Engineer: How does this antibody Fv sit on its target, human Rho guanine nucleotide exchange factor 33 (ARHGEF33)? Numbering runs sequentially along each chain.

Target: KRQTVALELLESERKYVINISLILKIKATFQGSDGKRNSKERSLFPGSLRYLVQQHLDLLHALQERVLKWPRQGVLGDLFLKLTNDENNFLDYYVAYLRDLPECISLVHVVVLKEGDEEIKSDIYTLFFHIVQRIPEYLIHLQNVLKFTEQEHPDYYLLLVCVQRLRVFISHYTLL

Starting design: VH: QVQLVESGGGVVQPGRSLRLSCTASGFTFSNYWMHWVRQAPAKGLEWVADISYDGRYKYYADSVKGRFTFSRDNSQDTLYLQLNSLRPEDTAVYYCARGSFHETADDAFDIWGQGTMVTVSS VL: AIRMTQSPSSFSASTGDRVTITCRASEGISNYVAWYQQKSGKAPKFLIYAASTLQSGVPSRFSGSGSGTDFTLTINSLQSEDFATYYCQQYYSYPYTFGQGTRVEIT

Predicted starting complex, target first:
């Protein structure tokens, strides 16, 4: 049962990383104008975006190694503790992302409206919100793993700490 | 054996069209961004176009935008590049190249075909 | 489009030499740089991505460094099979662009 919900987390992370890697490709269409620097075009995307995408990719690779070679007492909590550790700055970069996002949405609306490309606008908005939703989604996934984790399991208290960290983060998020 | 094989090159007059193909084998084709890169005789490399793993996003160099159309058929592991309104400056060896895996954005070209020659002359 | 300028355009070298090729971007491109080797009549071969990450199977005498605008490919002890043309490429921004190439010739 634990392995089944761990596989669901892995597949969810894979789909998520595939989706958000597209936003870096889309961002590349707005970068690198020779002799012309458009500060509004460069601010269309949150500054922490590349860092966050890389962190999610690193998590995916760690999950693949852990879940596909699932040991007798497989643990996941250490991966999420490492991700959410104060020294990693991952959650701080998420706060920066969320703080930048309203202006980015506003600018995308103005820029894309002038070019008339509704399909790319919808794609950008969808990808922006996938990133917003991912921390709450991690909480749900980890709660499901914890549900099938006995108190004596080496992962039990690691998962409790992770769940608590994510709940605290999300509570600050909704107050913003 | 990971392999890309281009075909469809030839000699054509300016203003005419050609369709290039690239057949992939030895890897999961539908998981990769794919590219065309060209090289004029005794010249350097020029990126031409790319296409996303699912074919939804396509980007073109300014020199070919509006004249070339990139497509893919994931059921046949094949890429197509339609070359319209050809000009003498389009004369080059055309390479297909494998780009980033769908989980990343690192678009370095790790696998190349051997190329197909397109010559545009009167 | 981001211009990639390689230096030198060509030079002669002997087996065993330490060879350094530089590539300068017209604006900051972080580490979004790849390096390729091309021998006459052949397709390019991939060497390095992310400015410094060596592709599996590439000899350890090749190394890359740099970030921002200035990048370097180094061949620590040139071998006979290394006489070729080398290209840098940025993948930071569309359209992707290559340097003009550096030809390493035998003395």
């Amino acid at each position: 049962k634990r392995q089944t919900v761990a596989l669901e987390l892995l597949e969810s992370e894979r789909k998520y990383v595939i989706n958000i890697s597209l936003i870096l490709k889309i961002k590349a269409t707005f970068q690198g104008s020779d002799g012309k620097r458009n500060s509004k075009e460069r601010s269309l995307f949150p500054g922490s975006l590349r860092y966050l995408v890389q962190q999610h990719l690193d998590l995916l690779h760690a999950l693949q190694e852990r879940v596909l070679k699932w040991p007798r007492q497989g643990v996941l909590g250490d991966l999420f503790l490492k991700l959410t550790n104060d020294e990693n700055n991952f959650l701080d970069y998420y706060v920066a992302y969320l703080r930048d996002l309203p202006e980015c949405i506003s600018l995308v609306h103005v820029v894309v409206l002038k070019e008339g490309d509704e399909e790319i606008k919808s794609d950008i908005y969808t990808l922006f919100f996938h990133i917003v939703q991912r921390i709450p989604e991690y909480l749900i996934h980890l709660q499901n793993v914890l549900k099938f984790t006995e108190q004596e399991h080496p992962d039990y208290y690691l998962l409790l700490v992770c769940v608590q960290r994510l709940r605290v983060f999300i509570s600050h998020y909704t107050l913003l | 054996q990971v392999q890309l094989v281009e075909s469809g090159g030839g000699v054509v007059q300016p203003g005419r069209s050609l369709r290039l193909s690239c057949t992939a084998s030895g890897f999961t084709f539908s998981n990769y961004w794919m590219h065309w890169v060209r090289q004029a005789p005794a010249k350097g490399l020029e990126w031409v176009a790319d296409i996303s793993y699912d074919g939804r996003y396509k980007y073109y160099a300014d020199s070919v935008k509006g004249r070339f159309t990139f497509s893919r058929d994931n059921s046949q592991d094949t890429l197509y590049l339609q070359l319209n309104s050809l000009r003498p400056e389009d004369t080059a060896v055309y390479y297909c190249a494998r780009g980033s895996f769908h989980e990343t954005a690192d678009d370095a070209f790790d696998i190349w075909g051997q190329g197909t020659m397109v010559t545009v002359s009167s | 489009a981001i211009r990639m300028t390689q230096s030198p355009s060509s030079f002669s070298a002997s087996t065993g030499d330490r060879v350094t090729i530089t590539c300068r971007a017209s604006e900051g491109i972080s580490n979004y740089v790849a390096w390729y080797q091309q021998k006459s009549g052949k397709a390019p071969k991939f060497l390095i991505y992310a400015a410094s990450t060596l592709q599996s199977g590439v000899p350890s005498r090749f190394s890359g460094s740099g970030s921002g605008t200035d990048f370097t490919l180094t061949i620590n002890s040139l071998q006979s099979e290394d006489f070729a043309t080398y290209y840098c490429q940025q993948y930071y921004s569309y359209p992707y662009t290559f340097g003009q190439g550096t030809r390493v010739e035998i003395t």

Analyst: Every structure here, and every gain, loss or tie, is a computational estimate rather than a measurement. The Fv lies mainly along a target helix. Heavy-chain Tyr53, His102 and Glu103 gather around target Ile18, while heavy-chain Trp33, Ala105 and Asp107 meet target Lys25. The light chain reaches target Ala28, Thr29, Gln31 and Arg50.

Engineer: What does heavy-chain Trp33Tyr do?

Analyst: This CDR-H1 tryptophan rests against target Lys25. With tyrosine, predicted binding is far weaker, and no reliable pose emerges. The smaller ring probably cannot replace the broad indole surface.

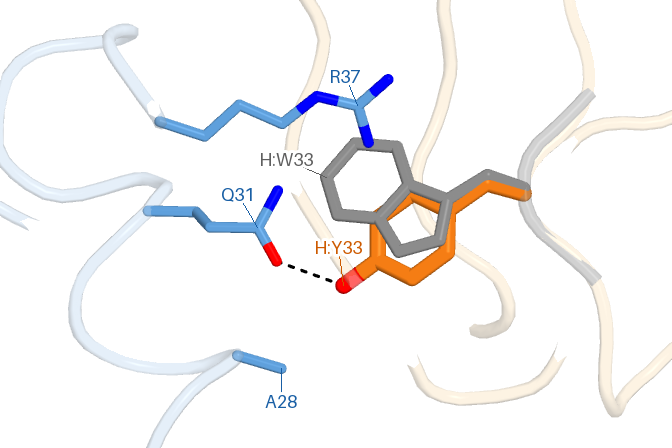
Heavy-chain Trp33Tyr, with the old side chain gray, the new one orange, and target Ala28, Gln31 and Arg37 blue. Only one of the repeated predictions is pictured each time, with dashes for its possible hydrogen bonds; a bond that most other predictions lack is treated as absent in the text.

Engineer: And heavy-chain Asp106Ser?

Analyst: The aspartate, in CDR-H3, has no consistent target contact in the starting design. The variant is far inferior by the score, and its placement is uncertain. The contacts do not explain this loss.

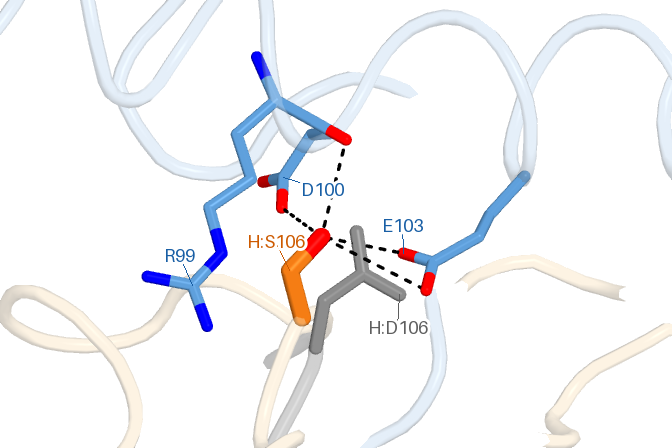
Heavy-chain Asp106Ser, drawn with target Arg99, Asp100 and Glu103.

Engineer: What about heavy-chain Ala105Gly?

Analyst: This CDR-H3 alanine sits against target Leu24 and Lys25. Predicted binding is stronger with glycine, so this variant becomes the parent sequence for further mutations. The pose shifts, leaving the glycine grazing target Gln54 and Leu57. Heavy-chain Phe101 settles onto target Ser21 and Leu24, and heavy-chain Asn31 onto target Ile18, while heavy-chain Glu103 lets go of target Arg14, Ser21 and Leu60. Glycine's small size or backbone freedom may let the loop seat differently.

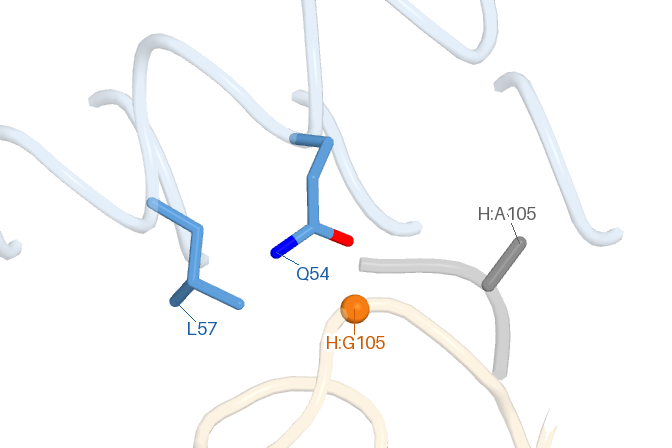
Heavy-chain Ala105Gly, with target Gln54 and Leu57.

Engineer: How does heavy-chain Gly105Ser compare?

Analyst: The glycine only brushes target Gln54 and Leu57. Serine is far inferior by the score and yields no dependable pose, so glycine stays. Since alanine also trails glycine, the loop may have little room here, especially for a hydroxyl needing a partner.

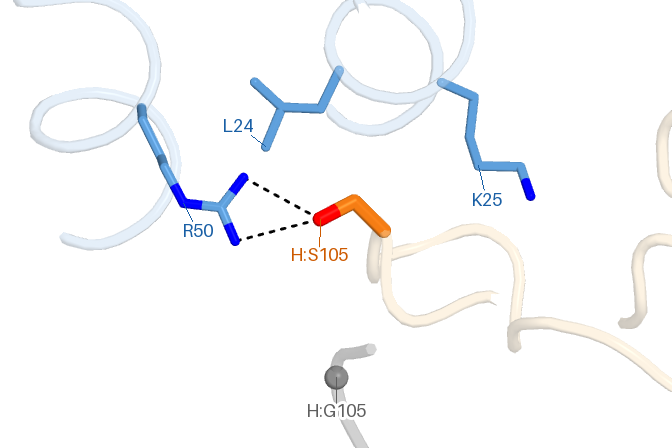
Heavy-chain Gly105Ser, shown with target Leu24, Lys25 and Arg50.

Engineer: What happens with heavy-chain Tyr53Asn?

Analyst: The CDR-H2 tyrosine leans on target Ile18. Predicted binding becomes much weaker, with no trustworthy placement of the Fv. A short, polar amide is likely a poor cover for that hydrophobic side chain.

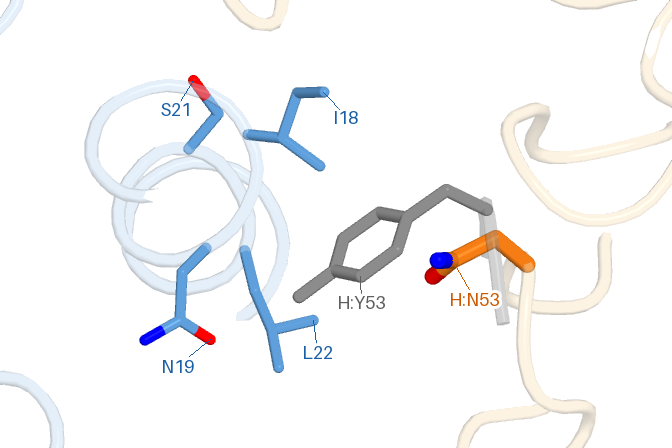
Heavy-chain Tyr53Asn, with target Ile18, Asn19, Ser21 and Leu22.

Engineer: And heavy-chain Tyr53Lys?

Analyst: It replaces the same ring over target Ile18. By the score this variant is far inferior, and its pose is unresolved. Neither asparagine nor the longer, charged lysine substitutes, which suggests that the flat aromatic face matters. The parent sequence keeps tyrosine.

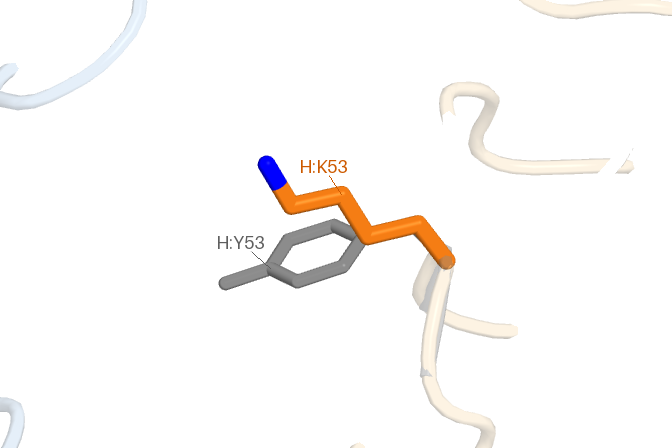
Heavy-chain Tyr53Lys, with no target residue near enough to draw.

Engineer: What comes of heavy-chain His35Asp?

Analyst: This CDR-H1 histidine makes glancing contact with target Lys25. Predicted binding is weaker, so histidine stays. The aspartate finds no lasting target partner, and the pose moves. Heavy-chain Ser100 gains a hydrogen bond to target Lys25, and heavy-chain Glu103 engages target Arg14 and Ile18. However, heavy-chain Asn31, Arg56 and Phe101 lose target Ile18, Asp123 and Ser21, respectively. The rearrangement seems to cost more than it returns.

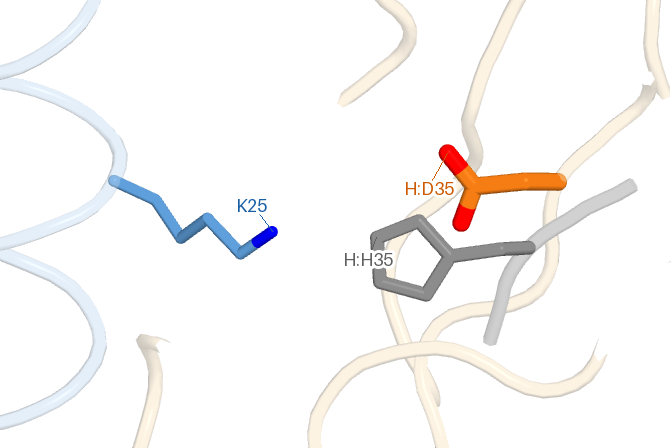
Heavy-chain His35Asp, drawn with target Lys25.

Engineer: How does heavy-chain Gly99Arg fare?

Analyst: The glycine, at the base of CDR-H3, has no regular contact with the target. Arginine is far inferior by the score, and no convincing pose forms. A bulky positive side chain may crowd the loop or repel target Lys25.

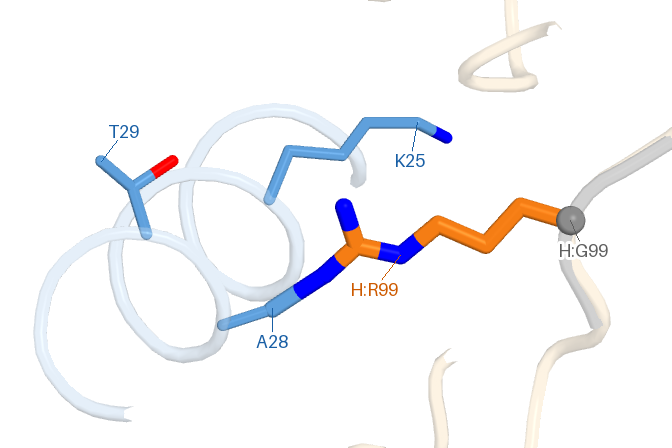
Heavy-chain Gly99Arg, with target Lys25, Ala28 and Thr29.

Engineer: And heavy-chain Gly99Asp?

Analyst: The starting point is the same glycine without a target partner. Predicted binding is stronger, and the mutation joins the parent sequence. The aspartate forms a salt bridge with target Lys25, while heavy-chain Asp107 and light-chain Tyr94 lose their polar bonds to that lysine. Heavy-chain Phe101 gains target Val17, and light-chain Ser93 loses its packing against target Gln31. A short acid here is probably well placed for the lysine's charge, which also fits the arginine result.

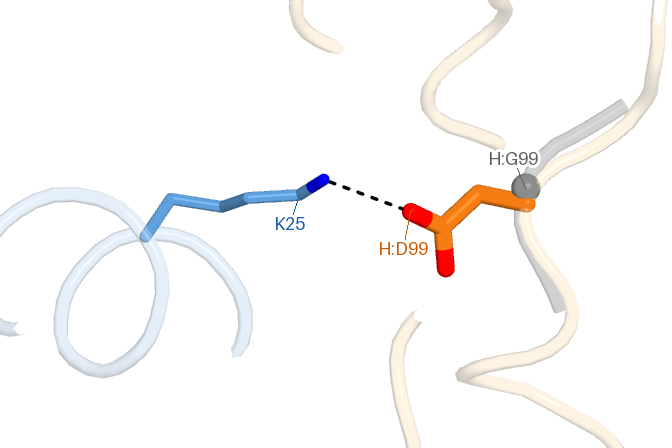
Heavy-chain Gly99Asp, shown with target Lys25.

Engineer: What does heavy-chain Glu103His change?

Analyst: In the parent sequence, this CDR-H3 glutamate just skims target His61. The variant is about level by the score and is not carried forward. Histidine skims the same residue, and contact with target Val17 passes from heavy-chain Phe101 to heavy-chain His102. The side chain seems to contribute little in this pose.

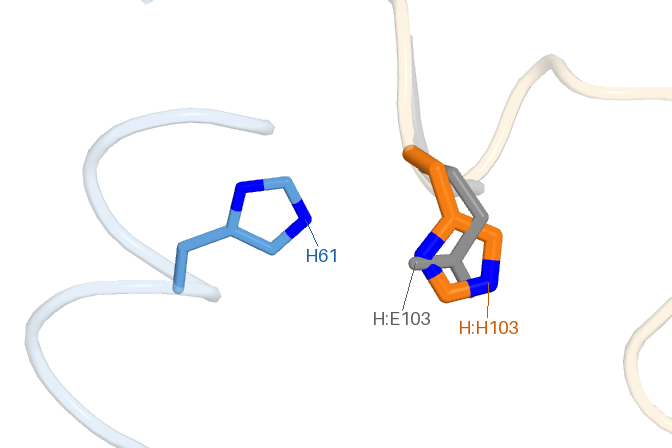
Heavy-chain Glu103His, with target His61.

Engineer: What about light-chain Glu27His?

Analyst: This CDR-L1 glutamate lies against target loop residues Gly32 and Ser33, hydrogen-bonding to the serine's side chain and backbone. Predicted binding is essentially unchanged, so glutamate remains. Histidine still touches the serine and bonds to its side chain, which suggests that a negative charge is unnecessary here.

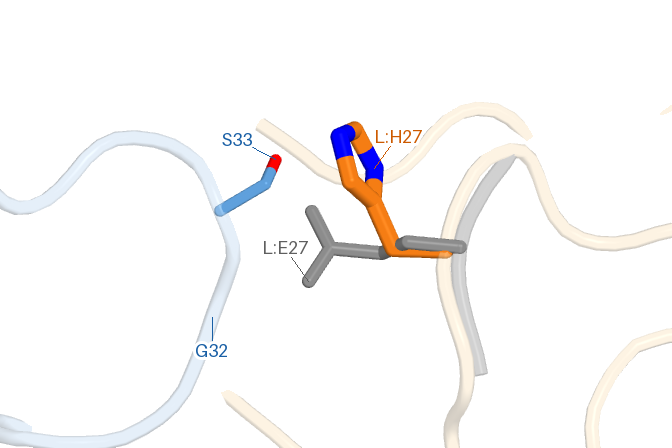
Light-chain Glu27His, drawn with target Gly32 and Ser33.

Engineer: How do heavy-chain His102Ser and light-chain Tyr32Asp do together?

Analyst: The CDR-H3 histidine contacts target Ile18 and bonds through its backbone to target His61, while the CDR-L1 tyrosine lies against target Arg50. The pair roughly ties with the parent sequence by the score, and neither is kept. Serine retains only the backbone bond, and aspartate has no stable target contact. Light-chain Asn31 loses its bond to target Arg50, but the heavy-chain Gly105 backbone gains one, and heavy-chain Asp107 pairs with target Lys25 again. Gains may offset losses, though the two mutations cannot be judged separately.

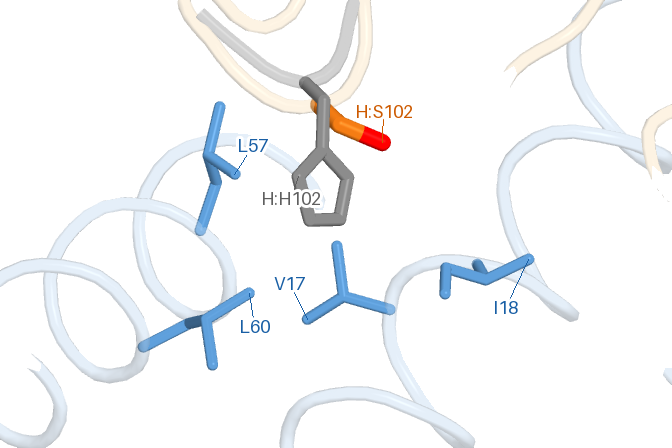
Heavy-chain His102Ser, with target Val17, Ile18, Leu57 and Leu60.

Engineer: And heavy-chain Asn31Tyr with heavy-chain His102Tyr?

Analyst: Both old residues touch target Ile18. The CDR-H1 asparagine also hydrogen-bonds to target Arg14, and the histidine's backbone to target His61. The variant is slightly superior by the score and becomes the parent sequence. Those contacts persist, and both rings now lie against target Arg14. Heavy-chain Tyr102 also reaches target Leu60 and hydrogen-bonds to target Arg14 and Gln64. Broader coverage plausibly explains the small gain, but neither mutation can be credited alone.

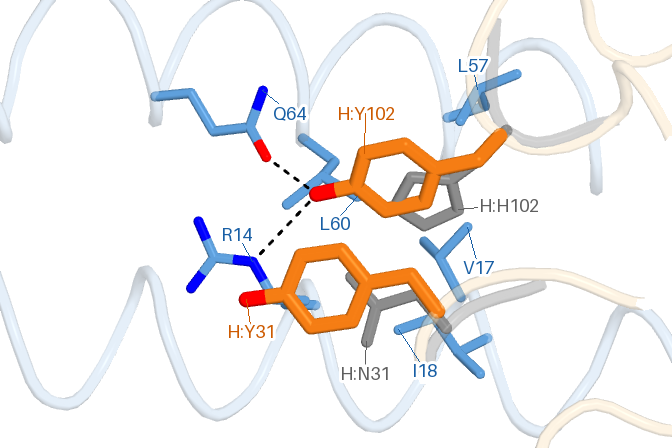
Heavy-chain Asn31Tyr and His102Tyr, with target Arg14, Ile18, Leu60 and Gln64.

Engineer: What is the effect of heavy-chain Asp106Tyr?

Analyst: In this parent sequence, the aspartate forms a salt bridge with target Arg50. Predicted binding is about the same, and aspartate stays. Tyrosine lies against that arginine and hydrogen-bonds to it. The heavy-chain Thr104 and Gly105 backbones gain bonds to target Gln54 and Arg50, respectively, while light-chain Asn31 loses its bond to the arginine. The new contacts may roughly repay the lost charge pair.

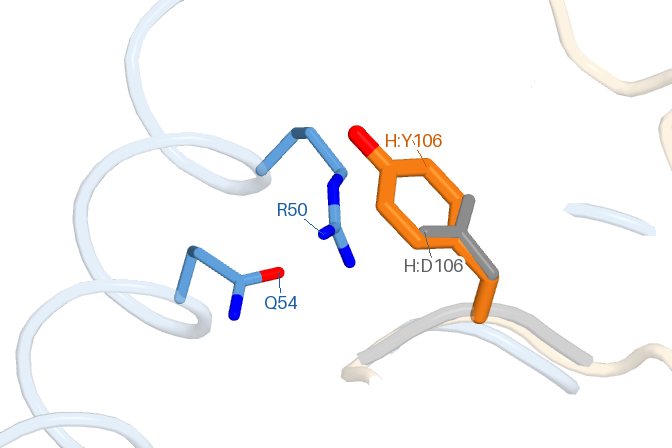
Heavy-chain Asp106Tyr, shown with target Arg50 and Gln54.

Engineer: Which design ranks highest overall?

Analyst: The one carrying heavy-chain Asn31Tyr, Gly99Asp, His102Tyr and Ala105Gly. Its predicted binding is far stronger than the starting design's, and its interface is modelled with confidence.

Final design: VH: QVQLVESGGGVVQPGRSLRLSCTASGFTFSYYWMHWVRQAPAKGLEWVADISYDGRYKYYADSVKGRFTFSRDNSQDTLYLQLNSLRPEDTAVYYCARDSFYETGDDAFDIWGQGTMVTVSS VL: AIRMTQSPSSFSASTGDRVTITCRASEGISNYVAWYQQKSGKAPKFLIYAASTLQSGVPSRFSGSGSGTDFTLTINSLQSEDFATYYCQQYYSYPYTFGQGTRVEIT

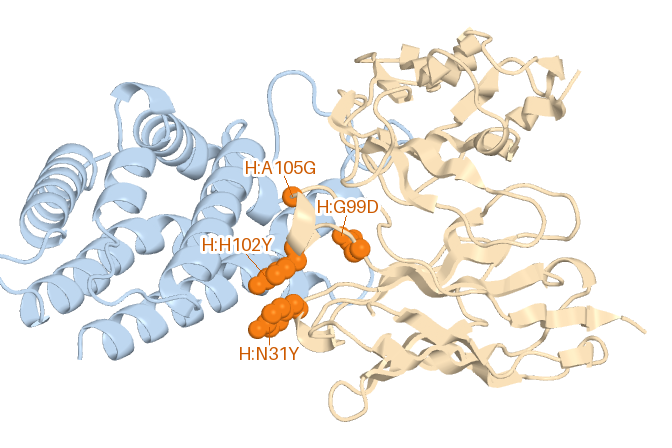
The whole final complex, with the target pale blue, the binder pale orange, and side chains that differ from the start as orange spheres.

Engineer: What does this target want from a binder?

Analyst: The predictions favor aromatic side chains along the target helix from Arg14 to Lys25: heavy-chain Trp33 and Tyr53, with heavy-chain Phe101 alongside and a slight benefit from heavy-chain Tyr31 and Tyr102 together. They also favor a short acid at heavy-chain position 99, facing target Lys25, and glycine at heavy-chain position 105. Heavy-chain position 103 and light-chain position 27 tolerate histidine, and aspartate or tyrosine at heavy-chain position 106 can serve target Arg50.

On the heavy chain, they disfavor shrinking Trp33 to tyrosine, replacing Tyr53 with asparagine or lysine, arginine at position 99, and serine at 105 or, in the starting design, 106. Aspartate at heavy-chain position 35 is also unfavorable, so an acid near target Lys25 appears to help only when positioned to pair with it.